The target is an alkyl hydroperoxide reductase/thiol-specific antioxidant/Mal allergen protein from Herpetosiphonaceae: MQTLQAGTIVPNFTLQTAMGERFSRSDLRGKAALVIVFLPAYDGLNPTYLANLSTAVQRWSHEQKAVVISAEALPPTEGLIVLRDPEAKVMAQFLGEGKGGWFITDRYGELYAQGQALSTADLPKPMSLSEWLEYVNMRCSG

The starting design is a 64-residue minibinder: NERRRRMLRRLARRLIAQHRSEGNKVTYHAEDGRLYITATNPAGESYIIEIEPFPEEDMDLDAQ

Co-folded model of the target and the binder:
């Protein structure tokens, strides 16, 4: 199984929302710490997970963003940056042959935590993602 | 900073507890200042969670 090298800057990427709006990770460099989620293949739990993540994000500061990436076009979800990766090219840069996963970075893209997910149940609960971002924020402040 | 270290341990314990509650076997070890958590589902498929940096003195995640 392949993961990103510890202590590295995660890959940049440019993807589009379902509405065709372009987004690059570099757009947030220096501005926001990130939760990046590559959704596993649909398993019936994706919509509930996204709704719960959207709820958690409502309490985040503007310096904390959630990016959700899927091979399938997903509907816009309030508070989330939802992107399509139809050929799984960006997922392969992060996960190799993995089918889903998650990554926590600071505002410069430095990796703090990562994990693989075979199903939606393997993704961290959204409240834990919120706490991960609080942890990252404290490390940046010293 | 003790506050940051307590928070990091709590985050690691929550990941471990989450996977155990899903029926996964969970082991963990430290290497080179990083925590590696291995979760194995009932079908025998394993996946890895990496947390960095992780102080080695905090590695007893099952202690009272």
């Amino acid at each position: 199984m392949q993961t990103l090298q510890a202590g590295t800057i995660v890959p940049n990427f440019t993807l589009q929302t379902a509405m065709g709006e372009r987004f690059s990770r570099s757009d947030l460099r220096g501005k926001a710490a990130l939760v990046i989620v590559f959704l596993p293949a649909y398993d019936g739990l994706n919509p509930t997970y996204l709704a719960n993540l959207s709820t958690a994000v409502q309490r985040w500061s503007h310096e904390q963003k959630a990016v959700v990436i899927s091979a399938e076009a997903l509907p816009p979800t309030e508070g989330l940056i939802v992107l399509r990766d139809p050929e799984a090219k960006v997922m392969a840069q992060f996960l190799g042959e993995g089918k889903g996963g998650w990554f926590i970075t600071d505002r410069y893209g430095e990796l703090y935590a990562q994990g693989q997910a075979l199903s939606t149940a393997d993704l961290p609960k959204p409240m834990s993602l919120s706490e991960w971002l609080e942890y990252v924020n404290m490390r940046c402040s010293g | 900073n003790e506050r940051r270290r307590r928070m990091l341990r709590r985050l690691a314990r929550r990941l471990i507890a989450q996977h155990r509650s899903e029926g996964n076997k969970v082991t963990y070890h430290a290497e080179d200042g990083r925590l590696y958590i291995t979760a194995t589902n009932p079908a025998g498929e394993s996946y890895i969670i990496e947390i960095e940096p992780f102080p080695e003195e905090d590695m007893d995640l099952d202690a009272q």

The site has two adjoining parts. The binder's first helix lies against a surface that includes target Trp102, Glu131, Trp132 and Tyr135, while its third strand pairs with the target strand running from Tyr112 to Gln116. All structures and binding effects here are predictions and may be mistaken. Each trial modifies the best design so far, called the incumbent, and is compared with it.

## Trial 1: positions 34 and 49

The binder receives valine in place of Arg34, which touches target Ala6, and tryptophan in place of Ile49, which rests against target Trp102 and Gly115. The pair is predicted to be deleterious and is dropped. Val34 still reaches Ala6, but Trp49 trades both old partners for target Gln114. The large ring may not fit beside Trp102, although neither change is tested alone.

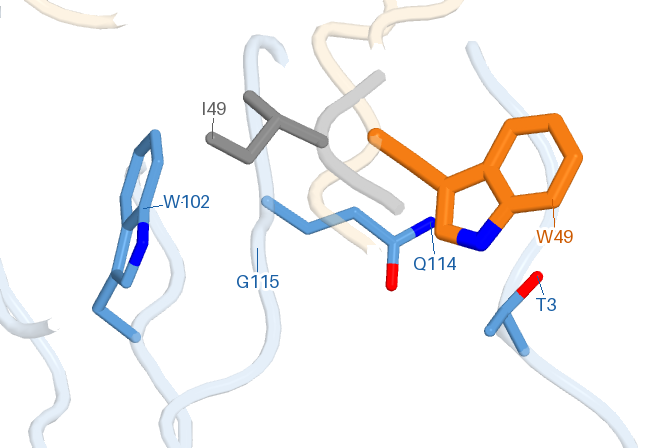
Tryptophan (orange) in place of binder Ile49 (gray), with target Thr3, Trp102, Gln114 and Gly115 in blue. Dashes in these pictures mark polar contacts in a single prediction; only those that persist from model to model count as bonds in the text.

## Trial 2: position 50

Next comes glutamine in place of Glu50, a binder strand residue that hydrogen-bonds to target Thr3 and Gln114. The modelled interaction gets stronger, and this design becomes the incumbent. Gln50 keeps the Thr3 bond and the backbone pairing with Gln114, while losing the other bond to Gln114. No new contact explains the gain; perhaps a neutral amide is easier to withdraw from water than a carboxylate.

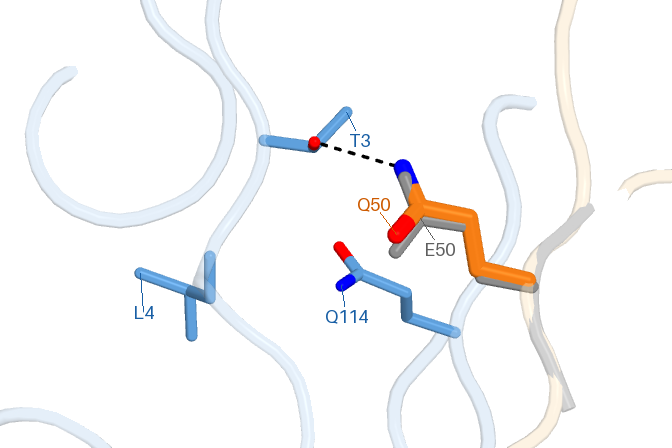
Glutamine in place of binder Glu50, with target Thr3, Leu4 and Gln114.

## Trial 3: position 3

The binder helix takes histidine in place of Arg3, which leans on target Met138. This is predicted to weaken binding, so arginine stays. His3 also touches Met138, and the contacts leave the result unexplained.

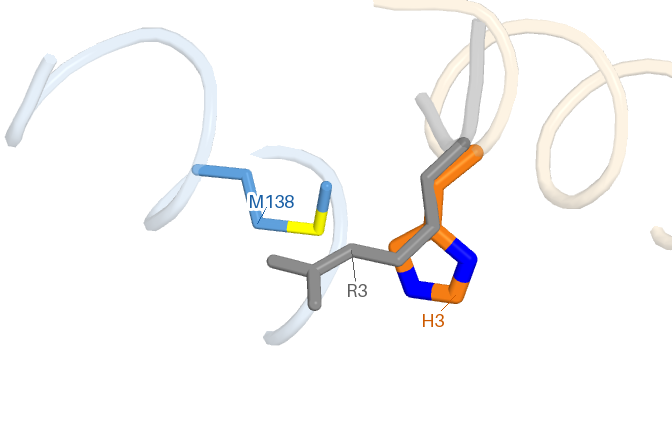
Histidine in place of binder Arg3, beside target Met138.

## Trial 4: position 8

This trial puts serine in place of binder Leu8, which sits against target Trp132 and Tyr135. The modelled interaction gets much weaker, and the incumbent stands. Ser8 only grazes Trp132, and neighbouring binder Met7 loses target Glu131 and Glu134. A small polar side chain probably cannot cover the aromatic surface as leucine does.

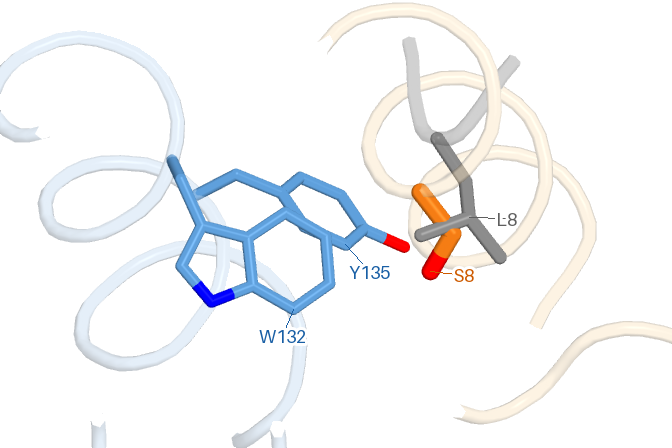
Serine in place of binder Leu8, with target Trp132 and Tyr135.

## Trial 5: positions 50 and 51

The binder strand takes histidine in place of Gln50, which bonds to target Thr3 and Gln114, and valine in place of Ile51, which touches target Trp132. Together they are predicted to be deleterious, and neither is kept. Both new residues merely brush target Tyr112, with Val51 also near Ala113. This suggests that the strand has slipped, though either change could be responsible.

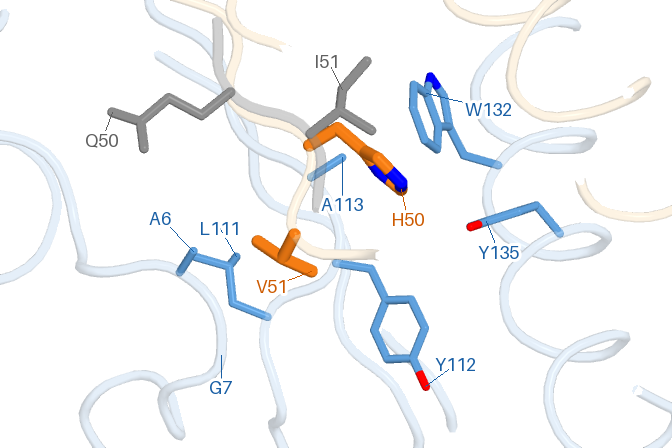
Histidine in place of binder Gln50 and valine in place of Ile51, with the old binder overlaid on the new pose near target Tyr112, Ala113 and Trp132.

## Trial 6: positions 4 and 11

The binder helix carries glutamate in place of Arg4 and tyrosine in place of Leu11. Arg4 bonds to the backbone of target Tyr135 and touches Met138; Leu11 nestles among target Glu131, Trp132 and Tyr135. The combination is predicted to weaken binding greatly and is discarded. No reliable bound arrangement emerges, so new contacts cannot be assigned. Crowding by tyrosine and the charge reversal are both possible causes.

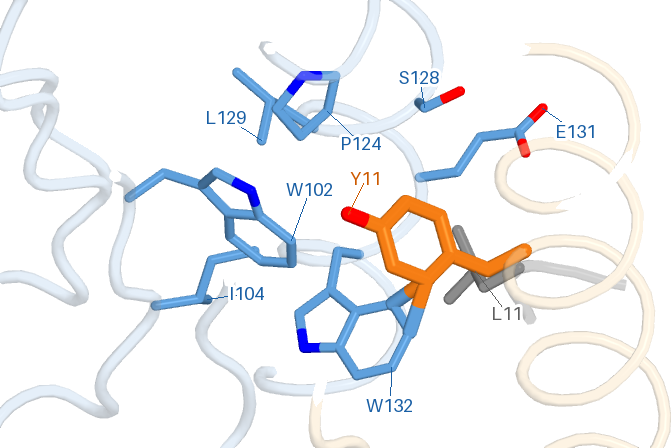
Tyrosine in place of binder Leu11, with target residues including Trp102, Glu131 and Trp132.

## Trial 7: position 48

Here the change is asparagine in place of binder Ile48, whose backbone hydrogen-bonds to target Gln116. It is predicted to be neutral, and the incumbent remains. Asn48 makes the same bonds. Because they come from the main chain, the side chain probably matters little.

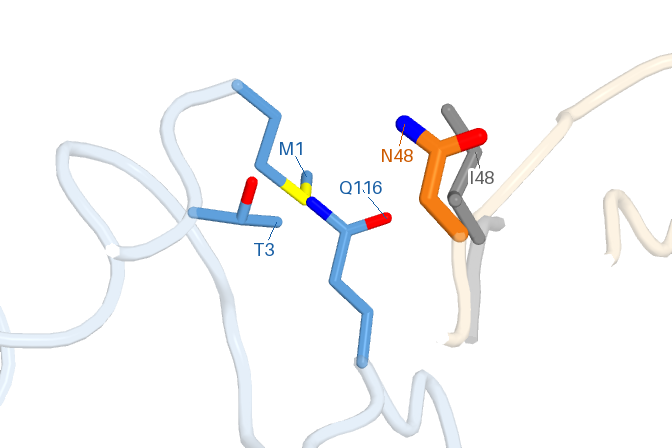
Asparagine in place of binder Ile48, with target Met1, Thr3 and Gln116.

## Trial 8: position 22

The binder gets arginine in place of Glu22, which touches target Ala121 and lies near the similarly charged target Asp122. The modelled interaction is about as strong as before, so glutamate stays. Arg22 keeps the Ala121 contact and forms a salt bridge with Asp122. Water may screen these charges enough that turning repulsion into attraction gains little.

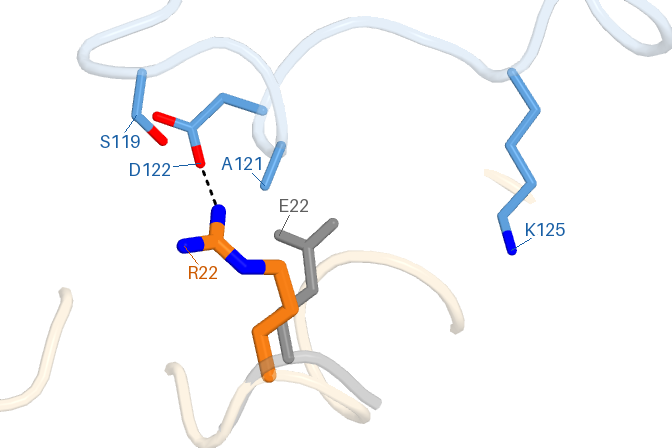
Arginine in place of binder Glu22, near target Ala121 and Asp122.

## Trial 9: position 14

Now consider tyrosine in place of binder Arg14, the partner of target Glu131 in a salt bridge. The change is predicted to be strongly deleterious and is not kept. Tyr14 makes only glancing contact with target Ser128 and Glu131, and binder Met7 loses Glu131 too. The cost may come from the lost bridge, from accommodating a rigid ring, or from both.

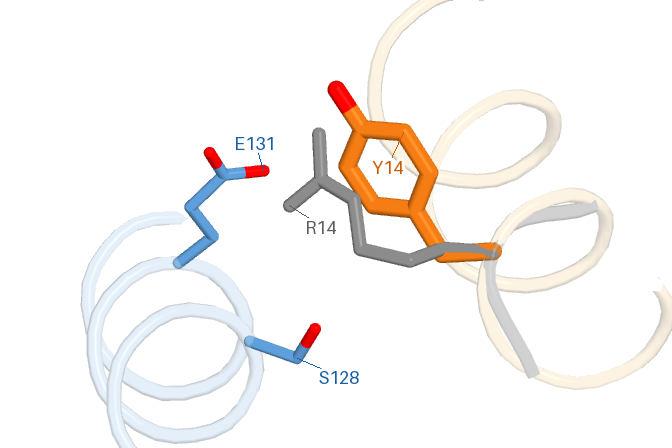
Tyrosine in place of binder Arg14, with target Ser128 and Glu131.

## Trial 10: position 11

This variant has valine in place of binder Leu11, which contacts target Glu131, Trp132 and Tyr135. The modelled interaction gets far weaker, so leucine is retained. Val11 no longer reaches Tyr135, binder Leu8 loses target Trp132, and binder Ile48 loses its bonds to target Gln116. The shorter, beta-branched side chain seems to alter how both helix and strand sit.

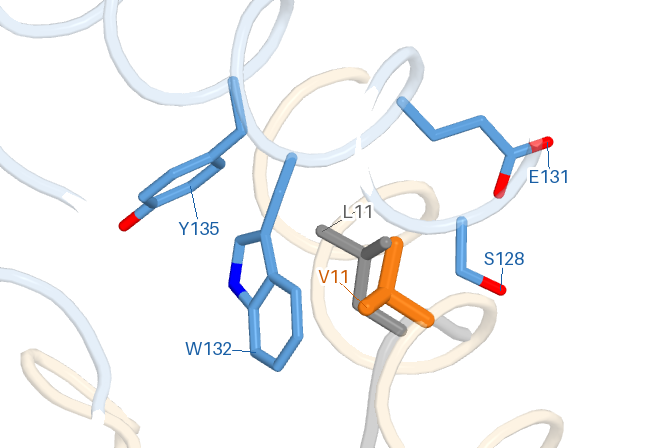
Valine in place of binder Leu11, with target Ser128, Glu131, Trp132 and Tyr135.

## Trial 11: positions 14 and 47

The binder takes alanine in place of Arg14, which pairs with target Glu131, and tryptophan in place of Tyr47, which touches target Leu118 and hydrogen-bonds to Asp122. The pair is predicted to be beneficial, and both changes enter the incumbent. Trp47 lies against target Gln116, Leu118 and Asp122, while Ala14 scarcely meets the target. Binder Leu15 gains target Trp132, and binder Gln18 gains a bond to the backbone of target Lys125.

The salt bridges from binder Arg10 and Arg14 to Glu131 both disappear, so they are dispensable in this setting. Better packing may compensate, but the credit cannot be divided between the changes.

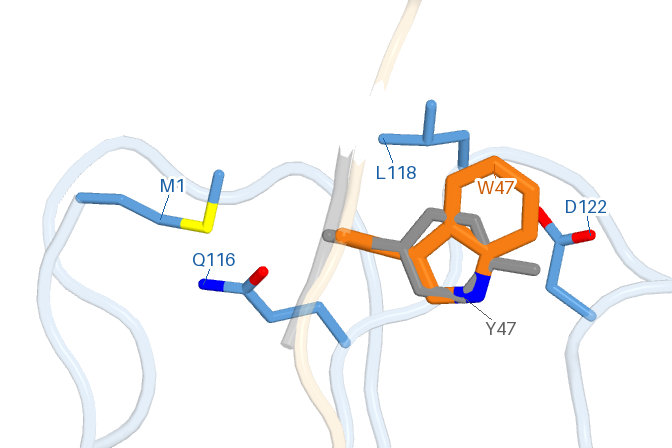
Tryptophan in place of binder Tyr47, near target Gln116, Leu118 and Asp122.

## Trial 12: position 47

Next is valine in place of binder Trp47, which covers target Gln116, Leu118 and Asp122. This is predicted to strengthen binding, giving a new incumbent. Val47 keeps those partners and adds target Ala117. Beta-branched residues favor strands, so valine may support the local backbone while fitting closely against the target.

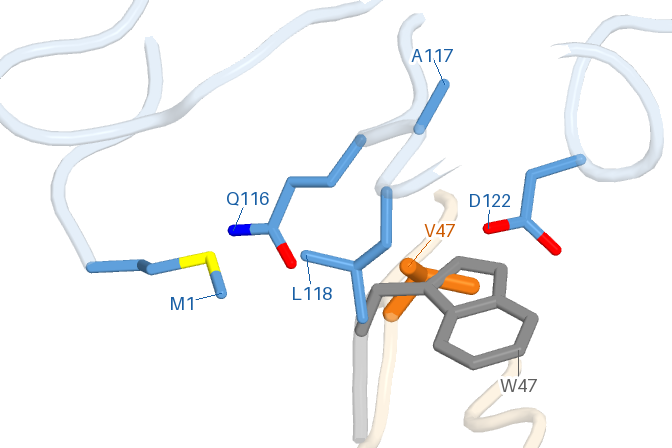
Valine in place of binder Trp47, near target Gln116, Ala117, Leu118 and Asp122.

## Trial 13: positions 1 and 4

The binder receives aspartate in place of Asn1, which skims target Ser141, and valine in place of Arg4, which contacts target Tyr135 and Met138. The result is predicted to be neutral, and neither change is carried forward. Asp1 has no lasting target contact. Val4 loses the hydrogen bond to the Tyr135 backbone but touches target Tyr135, Met138 and Arg139, suggesting that packing can suffice here.

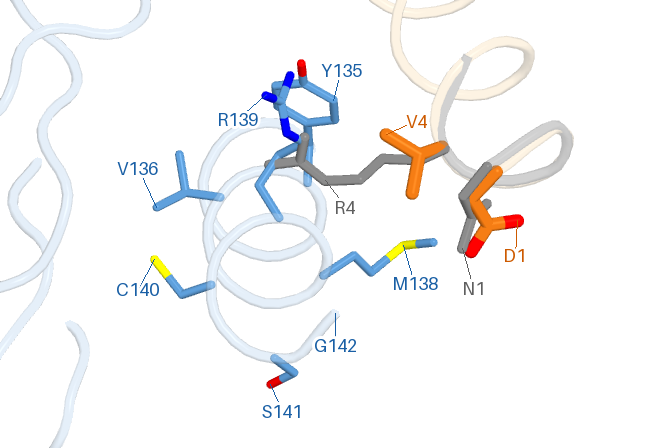
Valine in place of binder Arg4 and aspartate in place of Asn1, with target residues including Tyr135, Met138, Arg139 and Ser141.

## Trial 14: position 18

This trial puts arginine in place of binder Gln18, which hydrogen-bonds to the target backbone at Ala121, Leu123 and Lys125. The modelled interaction gets weaker, and glutamine stays. Arg18 still bonds to Ala121 and Leu123, but loses the Lys125 bond and contact with target Pro124. Glutamine probably suits this loop because its amide both donates and accepts hydrogen bonds, whereas arginine's longer side chain only donates.

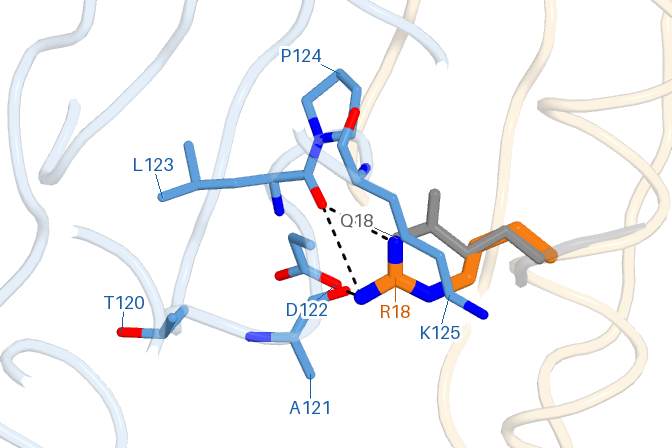
Arginine in place of binder Gln18, with target Thr120 through Lys125.

## Trial 15: positions 4 and 22

The binder helix has lysine in place of Arg4, beside target Tyr135 and Met138, and arginine in place of Glu22, beside target Ala121 and Asp122. Predicted binding is essentially unchanged, and the incumbent holds. Lys4 keeps Met138 but loses Tyr135 and approaches the positive target Arg139. Arg22 again bridges to Asp122. Since that change is neutral alone, lysine appears to be tolerated too.

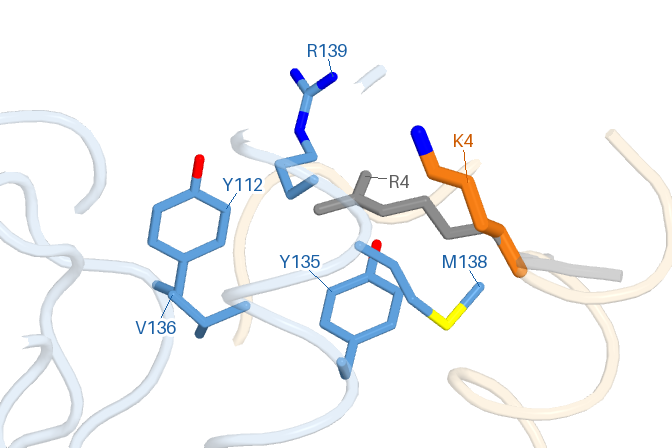
Lysine in place of binder Arg4, near target Tyr135, Met138 and Arg139.

## Trial 16: position 15

The change is arginine in place of binder Leu15, which fits against target Trp102, Pro124 and Trp132. It is predicted to be deleterious and is dropped. Arg15 gains a hydrogen bond to target Ser128 but loses Trp132, and binder Gln18 lets go of target Lys125. The new bond probably cannot repay the cost of placing a charge among nonpolar rings.

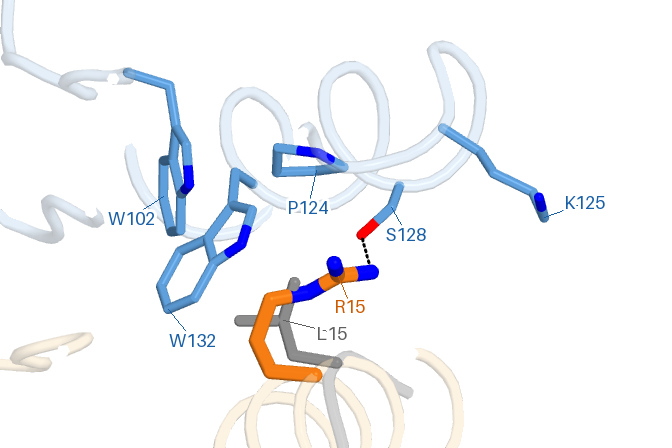
Arginine in place of binder Leu15, near target Trp102, Pro124, Ser128 and Trp132.

## What the target wants from a binder

The best design overall comes from trial 12: NERRRRMLRRLARALIAQHRSEGNKVTYHAEDGRLYITATNPAGESVIIQIEPFPEEDMDLDAQ

It differs from the start by Ala14, Val47 and Gln50. Its modelled interaction is far stronger, and its interface is predicted with confidence.

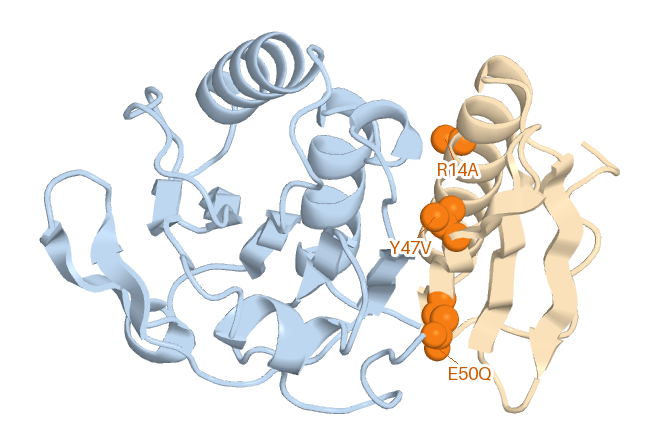
The final complex, with the target pale blue, the binder pale orange and the side chains that differ from the start as orange spheres.

On the binder helix, the predictions favor leucines at positions 8, 11 and 15, covering the aromatic surface around target Trp132. A small polar residue at 8, a shorter branched one at 11 and a charged one at 15 are best avoided. They also favor glutamine at 18, bonding to the target loop. Position 14 accepts alanine, at least alongside the change at 47, but fares badly with tyrosine, and position 3 prefers arginine to histidine.

On the binder strand, the predictions favor intact backbone pairing from positions 48, 50 and 52 to target Gln116, Gln114 and Tyr112, with compact valine at 47 and neutral glutamine at 50. Keeping the isoleucines at 49 and 51 against the target tryptophans looks prudent, although that evidence comes from paired changes. Binder positions 1, 4, 22 and 48 tolerate some variation. Overall, the predictions reward well-fitted nonpolar packing and hydrogen bonds to the target backbone more consistently than salt bridges.